Interviewer: What is the target, and where does the binder sit?

Designer: It is the TnpV protein from Bacillota, or possibly one domain of it. A 65-residue minibinder lies across a site made of helices, strands and a short loop. Every structure and outcome here is a model's prediction, plausible but never measured.

Interviewer: The target sequence is: MAETFGIKYREENGIKYPVLEEEMNEEEIMAQLNRYGRRAAIHFKSLDPERYQVLLLNGKLFPMLQNIEKEAEEMHDHLMEQTVEKMRKTEQVRPEDTMAMASLRTQADMEVRRQVIEEMLQKLA

The starting binder, our first parent sequence, is: NEAEKEFKELLKELIEAIKEKNFRKAIKLIKKIKKLIRKNPFSPELLEAFNAAFEEFLEKYEKAQ

Here is the predicted structure of the unmutated complex.
Amino acid sequence: MAETFGIKYREENGIKYPVLEEEMNEEEIMAQLNRYGRRAAIHFKSLDPERYQVLLLNGKLFPMLQNIEKEAEEMHDHLMEQTVEKMRKTEQVRPEDTMAMASLRTQADMEVRRQVIEEMLQKLA
Amino acid sequence: NEAEKEFKELLKELIEAIKEKNFRKAIKLIKKIKKLIRKNPFSPELLEAFNAAFEEFLEKYEKAQ
């Protein structure tokens, strides 16, 4: 049976010191998550703080949040393609108008982020 | 020694917290024991005892969810 917690040893001056498997601390996890992963972490910690701590202690929090953030970014990219095209047609922006398209993409990004966050947080509930 | 006494006392408290299904207390104790392990050389026997208790905690916690 595979154990979730293993014991290894390091040697210093001929003395063996036990080394716990290195699980990421909370600070390291947050630093490596993308925008959606961090939002999910904050929400999940608020929603179920006990389970959050258990997942942190057993090393499963980061893999779980990585799955959530990956799905969220995929949804973001998909919705961006649709939202940008819809807004471009509605506002009658020419694709070659670089400044107008950049402004439009910024607007679309804000709206898509709101939608992705709602979907992501609803799944966590 | 002093660290070893603290380890054994915390482990005893952890085992009892697990039996009582006092998961909040068990989590606090696990954190304390992990911190102590990072600072002290403990025997493989003591570390295996902690590992066994931690695994039991995880099983009971998941079953209670």
């Amino acid at each position: 049976m595979a154990e979730t917690f293993g014991i290894k040893y390091r040697e210093e001056n001929g003395i063996k010191y036990p080394v716990l498997e290195e699980e990421m601390n909370e600070e390291e996890i947050m630093a490596q998550l993308n925008r959606y992963g961090r939002r999910a972490a904050i929400h999940f910690k608020s929603l179920d703080p006990e389970r959050y701590q258990v997942l942190l202690l057993n090393g499963k929090l980061f893999p779980m949040l990585q799955n959530i953030e990956k799905e969220a970014e995929e949804m973001h990219d998909h919705l961006m393609e649709q939202t940008v095209e819809k807004m471009r047609k509605t506002e009658q922006v020419r694709p070659e108008d670089t400044m107008a398209m950049a402004s439009l993409r910024t607007q679309a990004d804000m709206e898509v982020r709101r939608q992705v966050i709602e979907e992501m947080l609803q799944k966590l509930a | 020694n002093e660290a070893e006494k603290e380890f054994k006392e915390l482990l005893k408290e952890l085992i009892e917290a697990i039996k009582e299904k006092n998961f909040r207390k068990a989590i606090k104790l696990i954190k304390k024991i992990k911190k102590l392990i990072r600072k002290n050389p403990f025997s493989p026997e003591l570390l295996e005892a902690f590992n066994a208790a931690f695994e039991e905690f995880l099983e009971k916690y998941e079953k209670a969810q």

Does predicted binding survive P41L+P44A+E55W+F57V intact?

Designer: No, it weakens sharply. In the parent sequence, P41, P44 and F57 rest on target Y17, Y9 and V54 respectively, while E55 touches target E3 and hydrogen-bonds to target T4. The variant cannot be placed reliably, so no single mutation takes the blame.

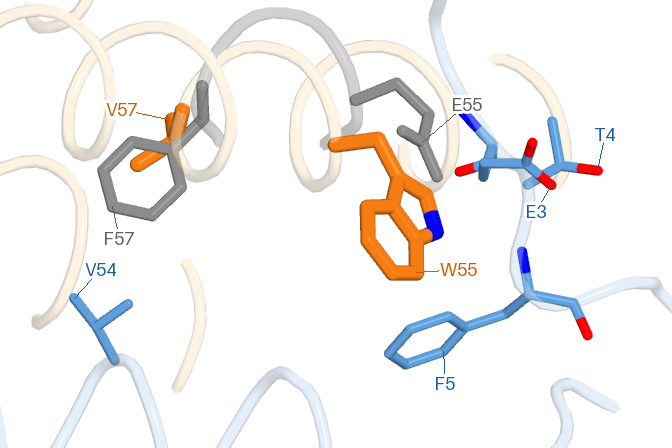
E55W+F57V near target E3, T4, F5 and V54, with old side chains gray, new ones orange and target residues blue. Here and below, any dashes link polar atoms that lie close in one sampled model; the text counts only contacts that most of the models share.

Interviewer: Quick sanity check on I30L+P41A+F54L+Q65A: gain, loss, or wash?

Designer: A large predicted loss. Binder I30 and F54 originally meet target L57, with F54 also reaching target F5 and N58. Binder P41 meets target Y17, and binder Q65 grazes target R51. Reshaping several nonpolar contacts together may spoil the fit, but the new arrangement is too uncertain to tell.

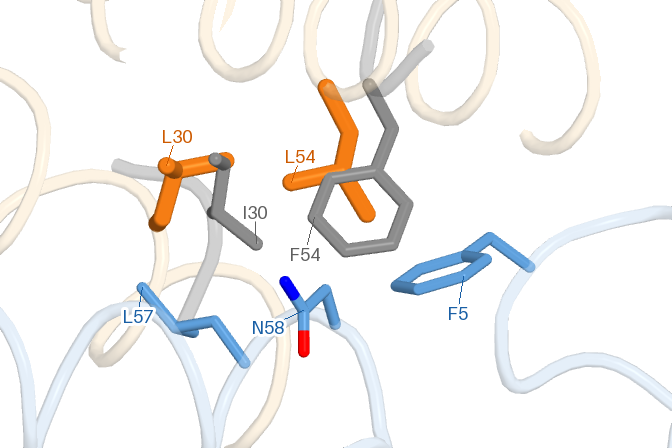
F54L+I30L beside target F5, L57 and N58.

Interviewer: Does the I37L+F42I+L47I+F54V variant enhance binding to the target?

Designer: No, it greatly reduces predicted binding. Binder I47 still meets target I7 and P18, and position 42 stays peripheral. However, binder L37 only brushes target L20, and the short valine at 54 loses the ring's contacts. Binder K31 and K34 also lose hydrogen bonds, so the damage may be cumulative.

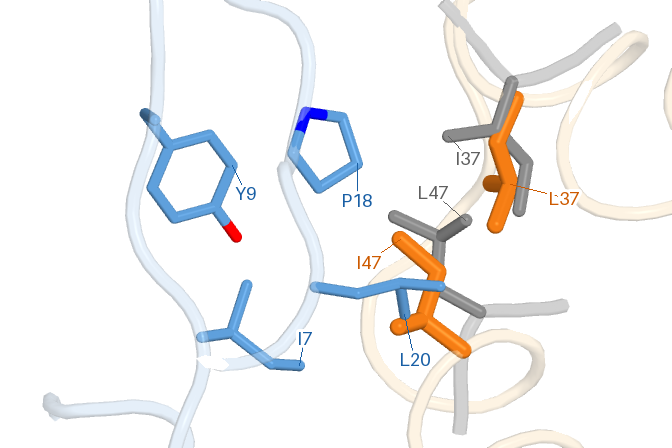
L47I+I37L beside target I7, Y9, P18 and L20.

Interviewer: Does binding survive N51Q intact?

Designer: Yes, essentially intact in the model. The longer amide still lies against target F5 but gives up the hydrogen bond to its backbone, apparently at little cost. Without a gain, the parent sequence stays.

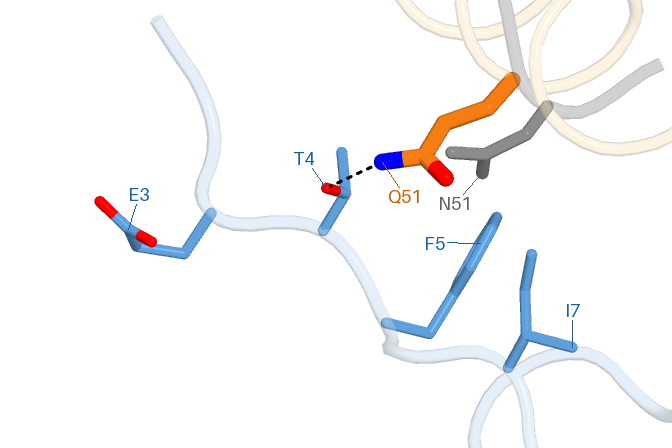
N51Q near target E3, T4, F5 and I7.

Interviewer: And F54N: gain, loss, or wash?

Designer: A predicted wash. The ring's packing against target F5, L57 and N58 gives way to a hydrogen bond with N58. That bond may compensate, even though binder R24, I30 and K31 also lose contacts. An aromatic side chain seems optional here.

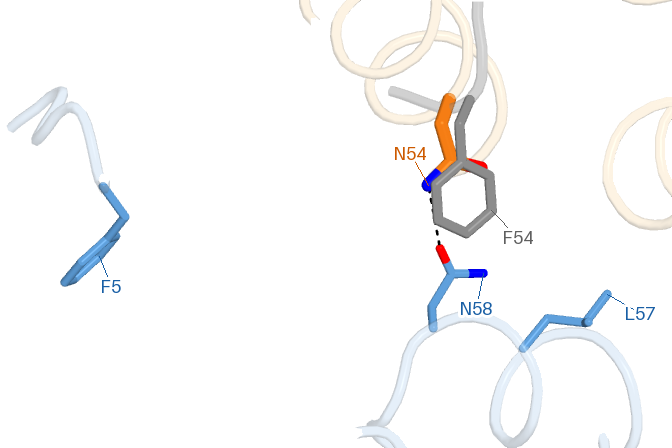
F54N among target F5, L57 and N58.

Interviewer: Does L47M enhance binding?

Designer: No, computed binding is about the same. Methionine covers target I7 and P18 as leucine does, which suggests this greasy patch accepts another hydrophobic side chain of similar size.

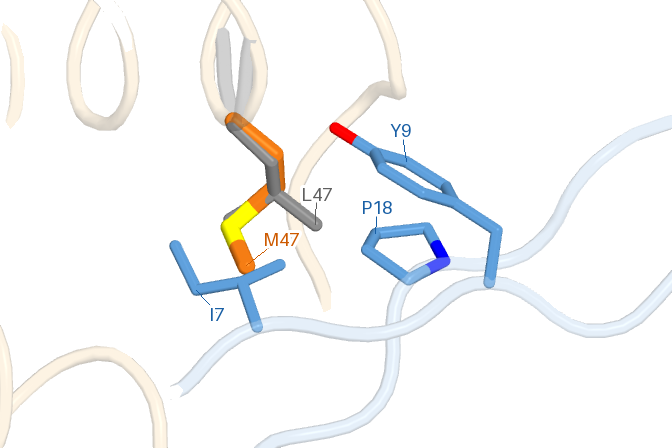
L47M near target I7, Y9 and P18, with the old binder overlaid on the new pose.

Interviewer: Does binding hold up under E62I?

Designer: No, it is predicted to weaken. Glutamate forms a salt bridge with target R51, whereas uncharged isoleucine finds no lasting partner. The lost pairing may contribute, though binder R24 also loses its bridge to target E50, and binder F54 leaves target F5.

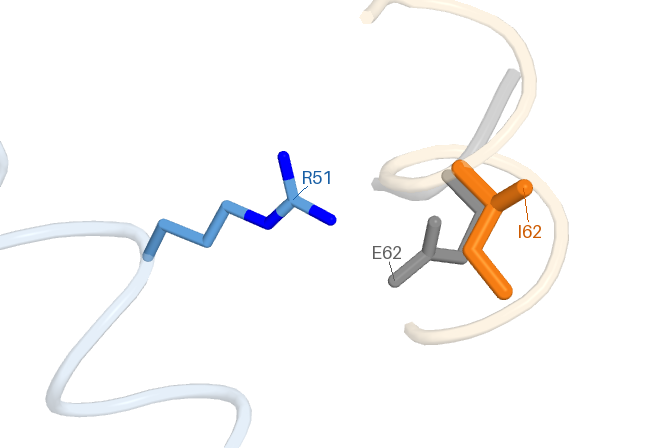
E62I beside target R51.

Interviewer: Quick check on P44L: gain, loss, or wash?

Designer: A predicted gain. Proline, early in the binder's third helix, touches target Y9. Leucine instead reaches target I7 and P18, and binder L47 picks up target V19. The longer side chain probably covers these nonpolar strand residues better. This variant becomes the parent sequence.

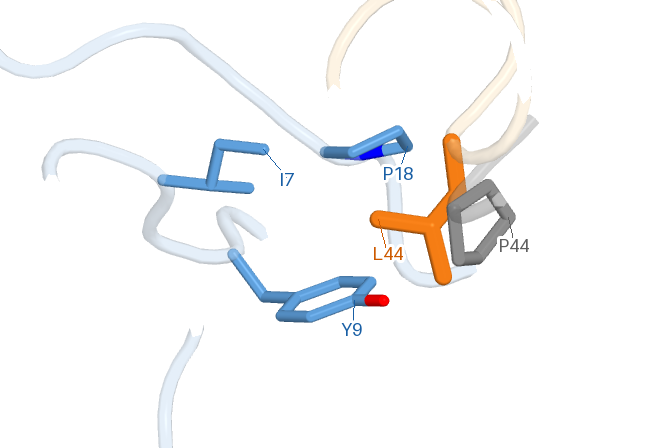
P44L near target I7, Y9 and P18.

Interviewer: Does Y61E enhance binding from there?

Designer: No, it reduces predicted binding severely. Tyrosine spreads across E50, R51 and V54 on the target helix and hydrogen-bonds to the R51 backbone. Glutamate keeps target V54 and forms a salt bridge with R51, but charge pairing apparently cannot replace the broad ring.

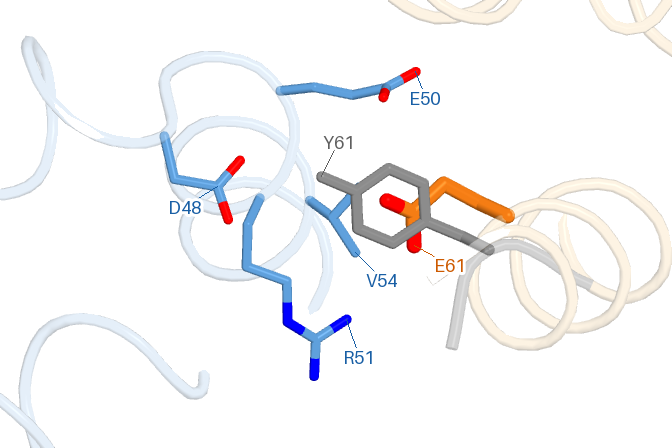
Y61E beside target D48, E50, R51 and V54.

Interviewer: Does binding survive R24I+L47K+Y61V+E62I?

Designer: No, modelled binding falls steeply, and no dependable arrangement emerges. Binder R24 only skims target E50 beforehand. The other mutations put a charge where leucine meets target I7, P18 and V19, remove the ring at 61, and delete the bridge to target R51. Any could contribute.

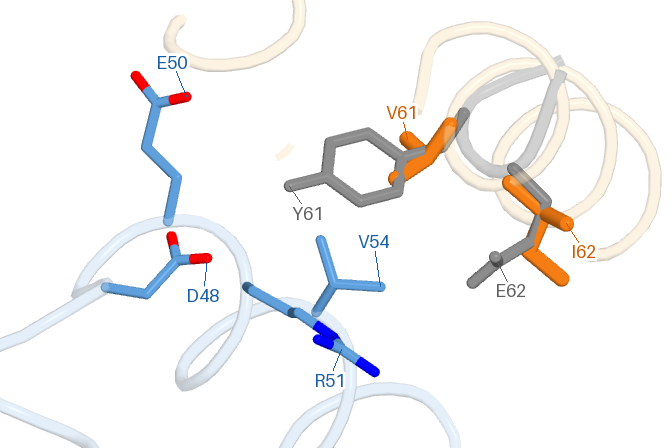
Y61V+E62I near target D48, E50, R51 and V54.

Interviewer: What about N51Q with P44L in place: gain, loss, or wash?

Designer: A wash, the model says. Asparagine here touches target I7 and hydrogen-bonds to the backbone of target F5, while glutamine simply leans on F5. The exchange looks even and is not kept.

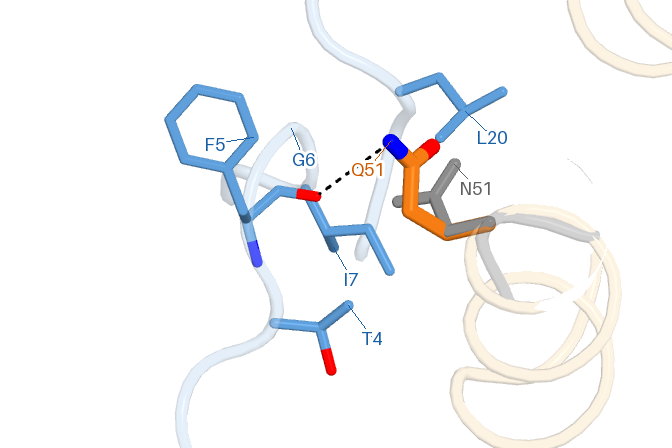
N51Q among target T4, F5, G6, I7 and L20.

Interviewer: Does R24K enhance binding?

Designer: No, expected binding is essentially unaltered. Arginine and lysine are both positive, and both merely graze target E50 from the binder's second helix.

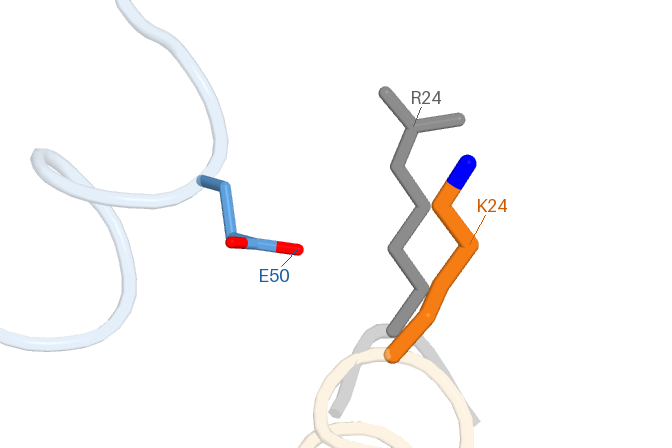
R24K beside target E50.

Interviewer: Does binding come through F23Y+R38Q+L44I+F54M intact?

Designer: No, the prediction is far weaker. Binder position 23 stays marginal, while Q38 largely lets go of target E22. Binder I44 keeps target I7 but loses P18, and binder M54 keeps target F5 but loses L57. Isoleucine branches closer to the backbone than leucine and may fit less well, but its effect is not isolated.

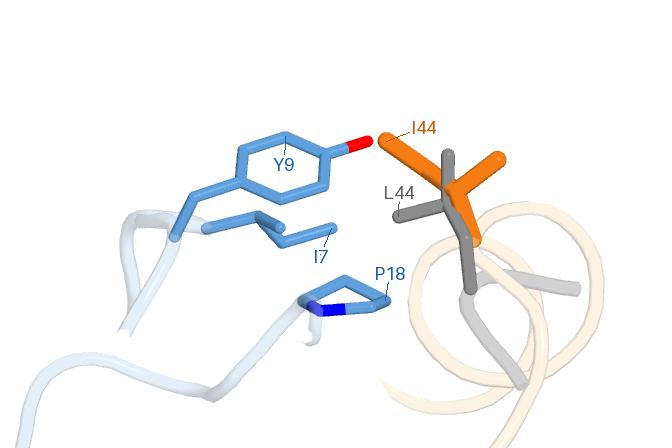
L44I near target I7, Y9 and P18.

Interviewer: Quick sanity check on R24K+N51Q+L58I+Y61F: gain, loss, or wash?

Designer: A computed wash. Binder K24 remains peripheral, and Q51 and I58 make only glancing contacts in place of firmer ones with target F5, I7 and N58. Binder F61 loses the backbone hydrogen bond but still covers target E50, R51 and V54, which may be what matters.

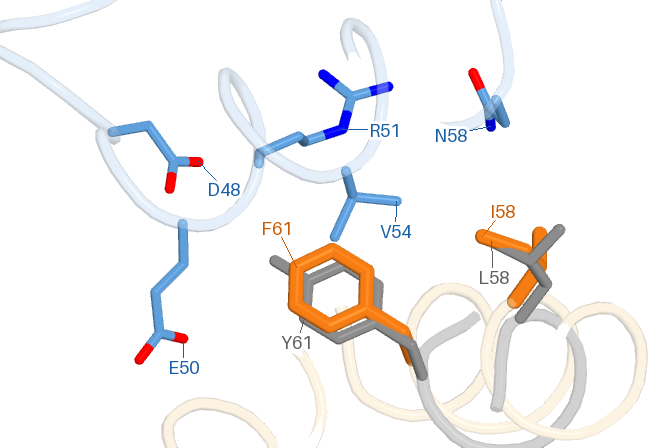
Y61F+L58I beside target D48, E50, R51, V54 and N58.

Interviewer: Does the K34R+P41H+N51Q+E55N variant enhance binding?

Designer: Yes, it enhances predicted binding and becomes the parent sequence. Binder R34 keeps lysine's hydrogen bond to the backbone of target L57 and adds packing against that residue. Binder H41 sets its ring against target Y17, which proline no longer holds.

Binder Q51 retains target I7 and the F5 backbone bond while also reaching target L20. Position 55 goes from a faint contact to no steady one. The added packing plausibly helps, but the credit belongs to the set, especially as N51Q alone is neutral.

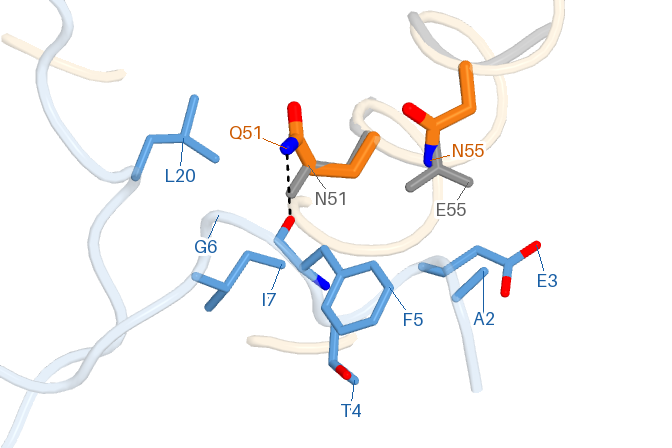
N51Q+E55N near target E3, T4, F5, I7 and L20.

Interviewer: Does binding survive Y61F alone?

Designer: Yes, it is predicted to stay intact. Removing the hydroxyl costs the hydrogen bond to the backbone of target R51, but the ring still spans target E50, R51 and V54. Taken with Y61E, this points to the ring as the useful part.

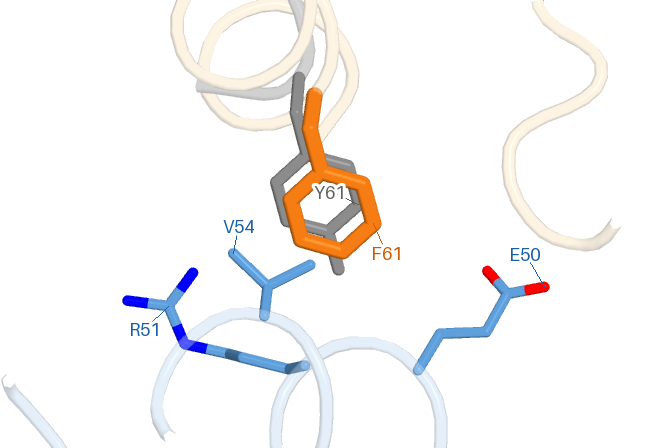
Y61F against target E50, R51 and V54.

Interviewer: Is L58I a gain, a loss, or a wash?

Designer: A predicted wash. Either isomer rests on target N58. Binder Y61 gains a hydrogen bond to target E50 while binder E62 loses its bridge to target R51, so that bridge is apparently not always needed.

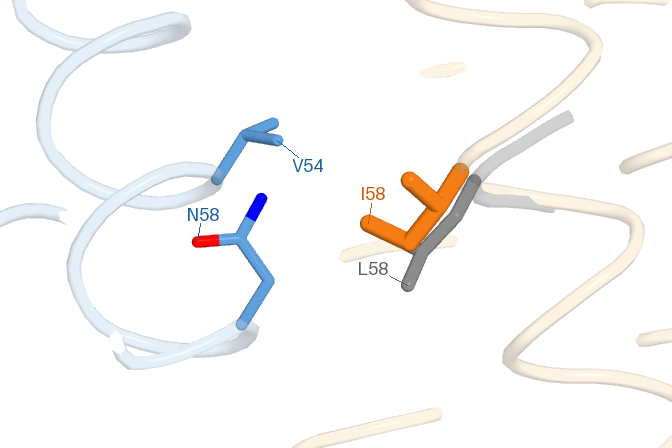
L58I beside target V54 and N58.

Interviewer: Does R24K enhance binding in this parent sequence?

Designer: No, modelled binding hardly moves. Lysine, like arginine, only skims target E50. Binder Y61 gains a hydrogen bond to that glutamate with no evident benefit, and the mutation is not kept.

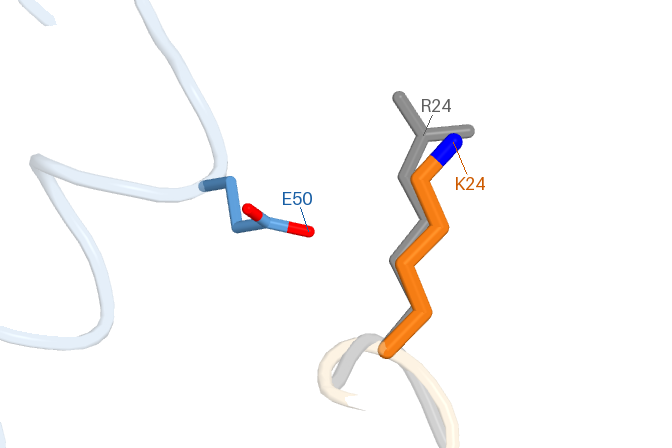
R24K near target E50.

Interviewer: Which design comes out best overall?

Designer: The one carrying K34R+P41H+P44L+N51Q+E55N. It is predicted to bind far better than the start, and its interface is modelled with confidence.

Its sequence is: NEAEKEFKELLKELIEAIKEKNFRKAIKLIKKIRKLIRKNHFSLELLEAFQAAFNEFLEKYEKAQ

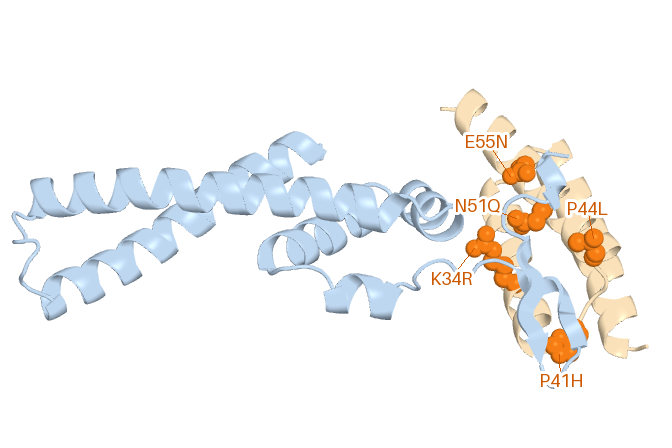
The whole final complex, with the target pale blue, the binder pale orange and side chains that differ from the start as orange spheres.

Interviewer: So what does this target want from a binder?

Designer: The predictions favor nonpolar cover on two surfaces. On the strands, target I7, P18, V19 and L20 are met by binder I37, L44, L47 and F50. Leucine at 44 is the one gain traced to a single mutation, and methionine is tolerated at 47.

On the helix, target E50, R51 and V54 favor an aromatic ring at binder position 61, either tyrosine or phenylalanine, with glutamate preferred over isoleucine at 62. Binder I30, F54, F57 and L58 continue the packing over target V54, L57 and N58, though binder position 54 also accepts asparagine and 58 accepts isoleucine. Binder R34, H41, Q51 and N55 are favored as a group, while position 24 takes arginine or lysine equally well.

The predictions argue against trading the ring at 61 for a negative charge, even one that makes a salt bridge. They also warn against reshaping several hydrophobic contacts at once, however conservative each mutation looks.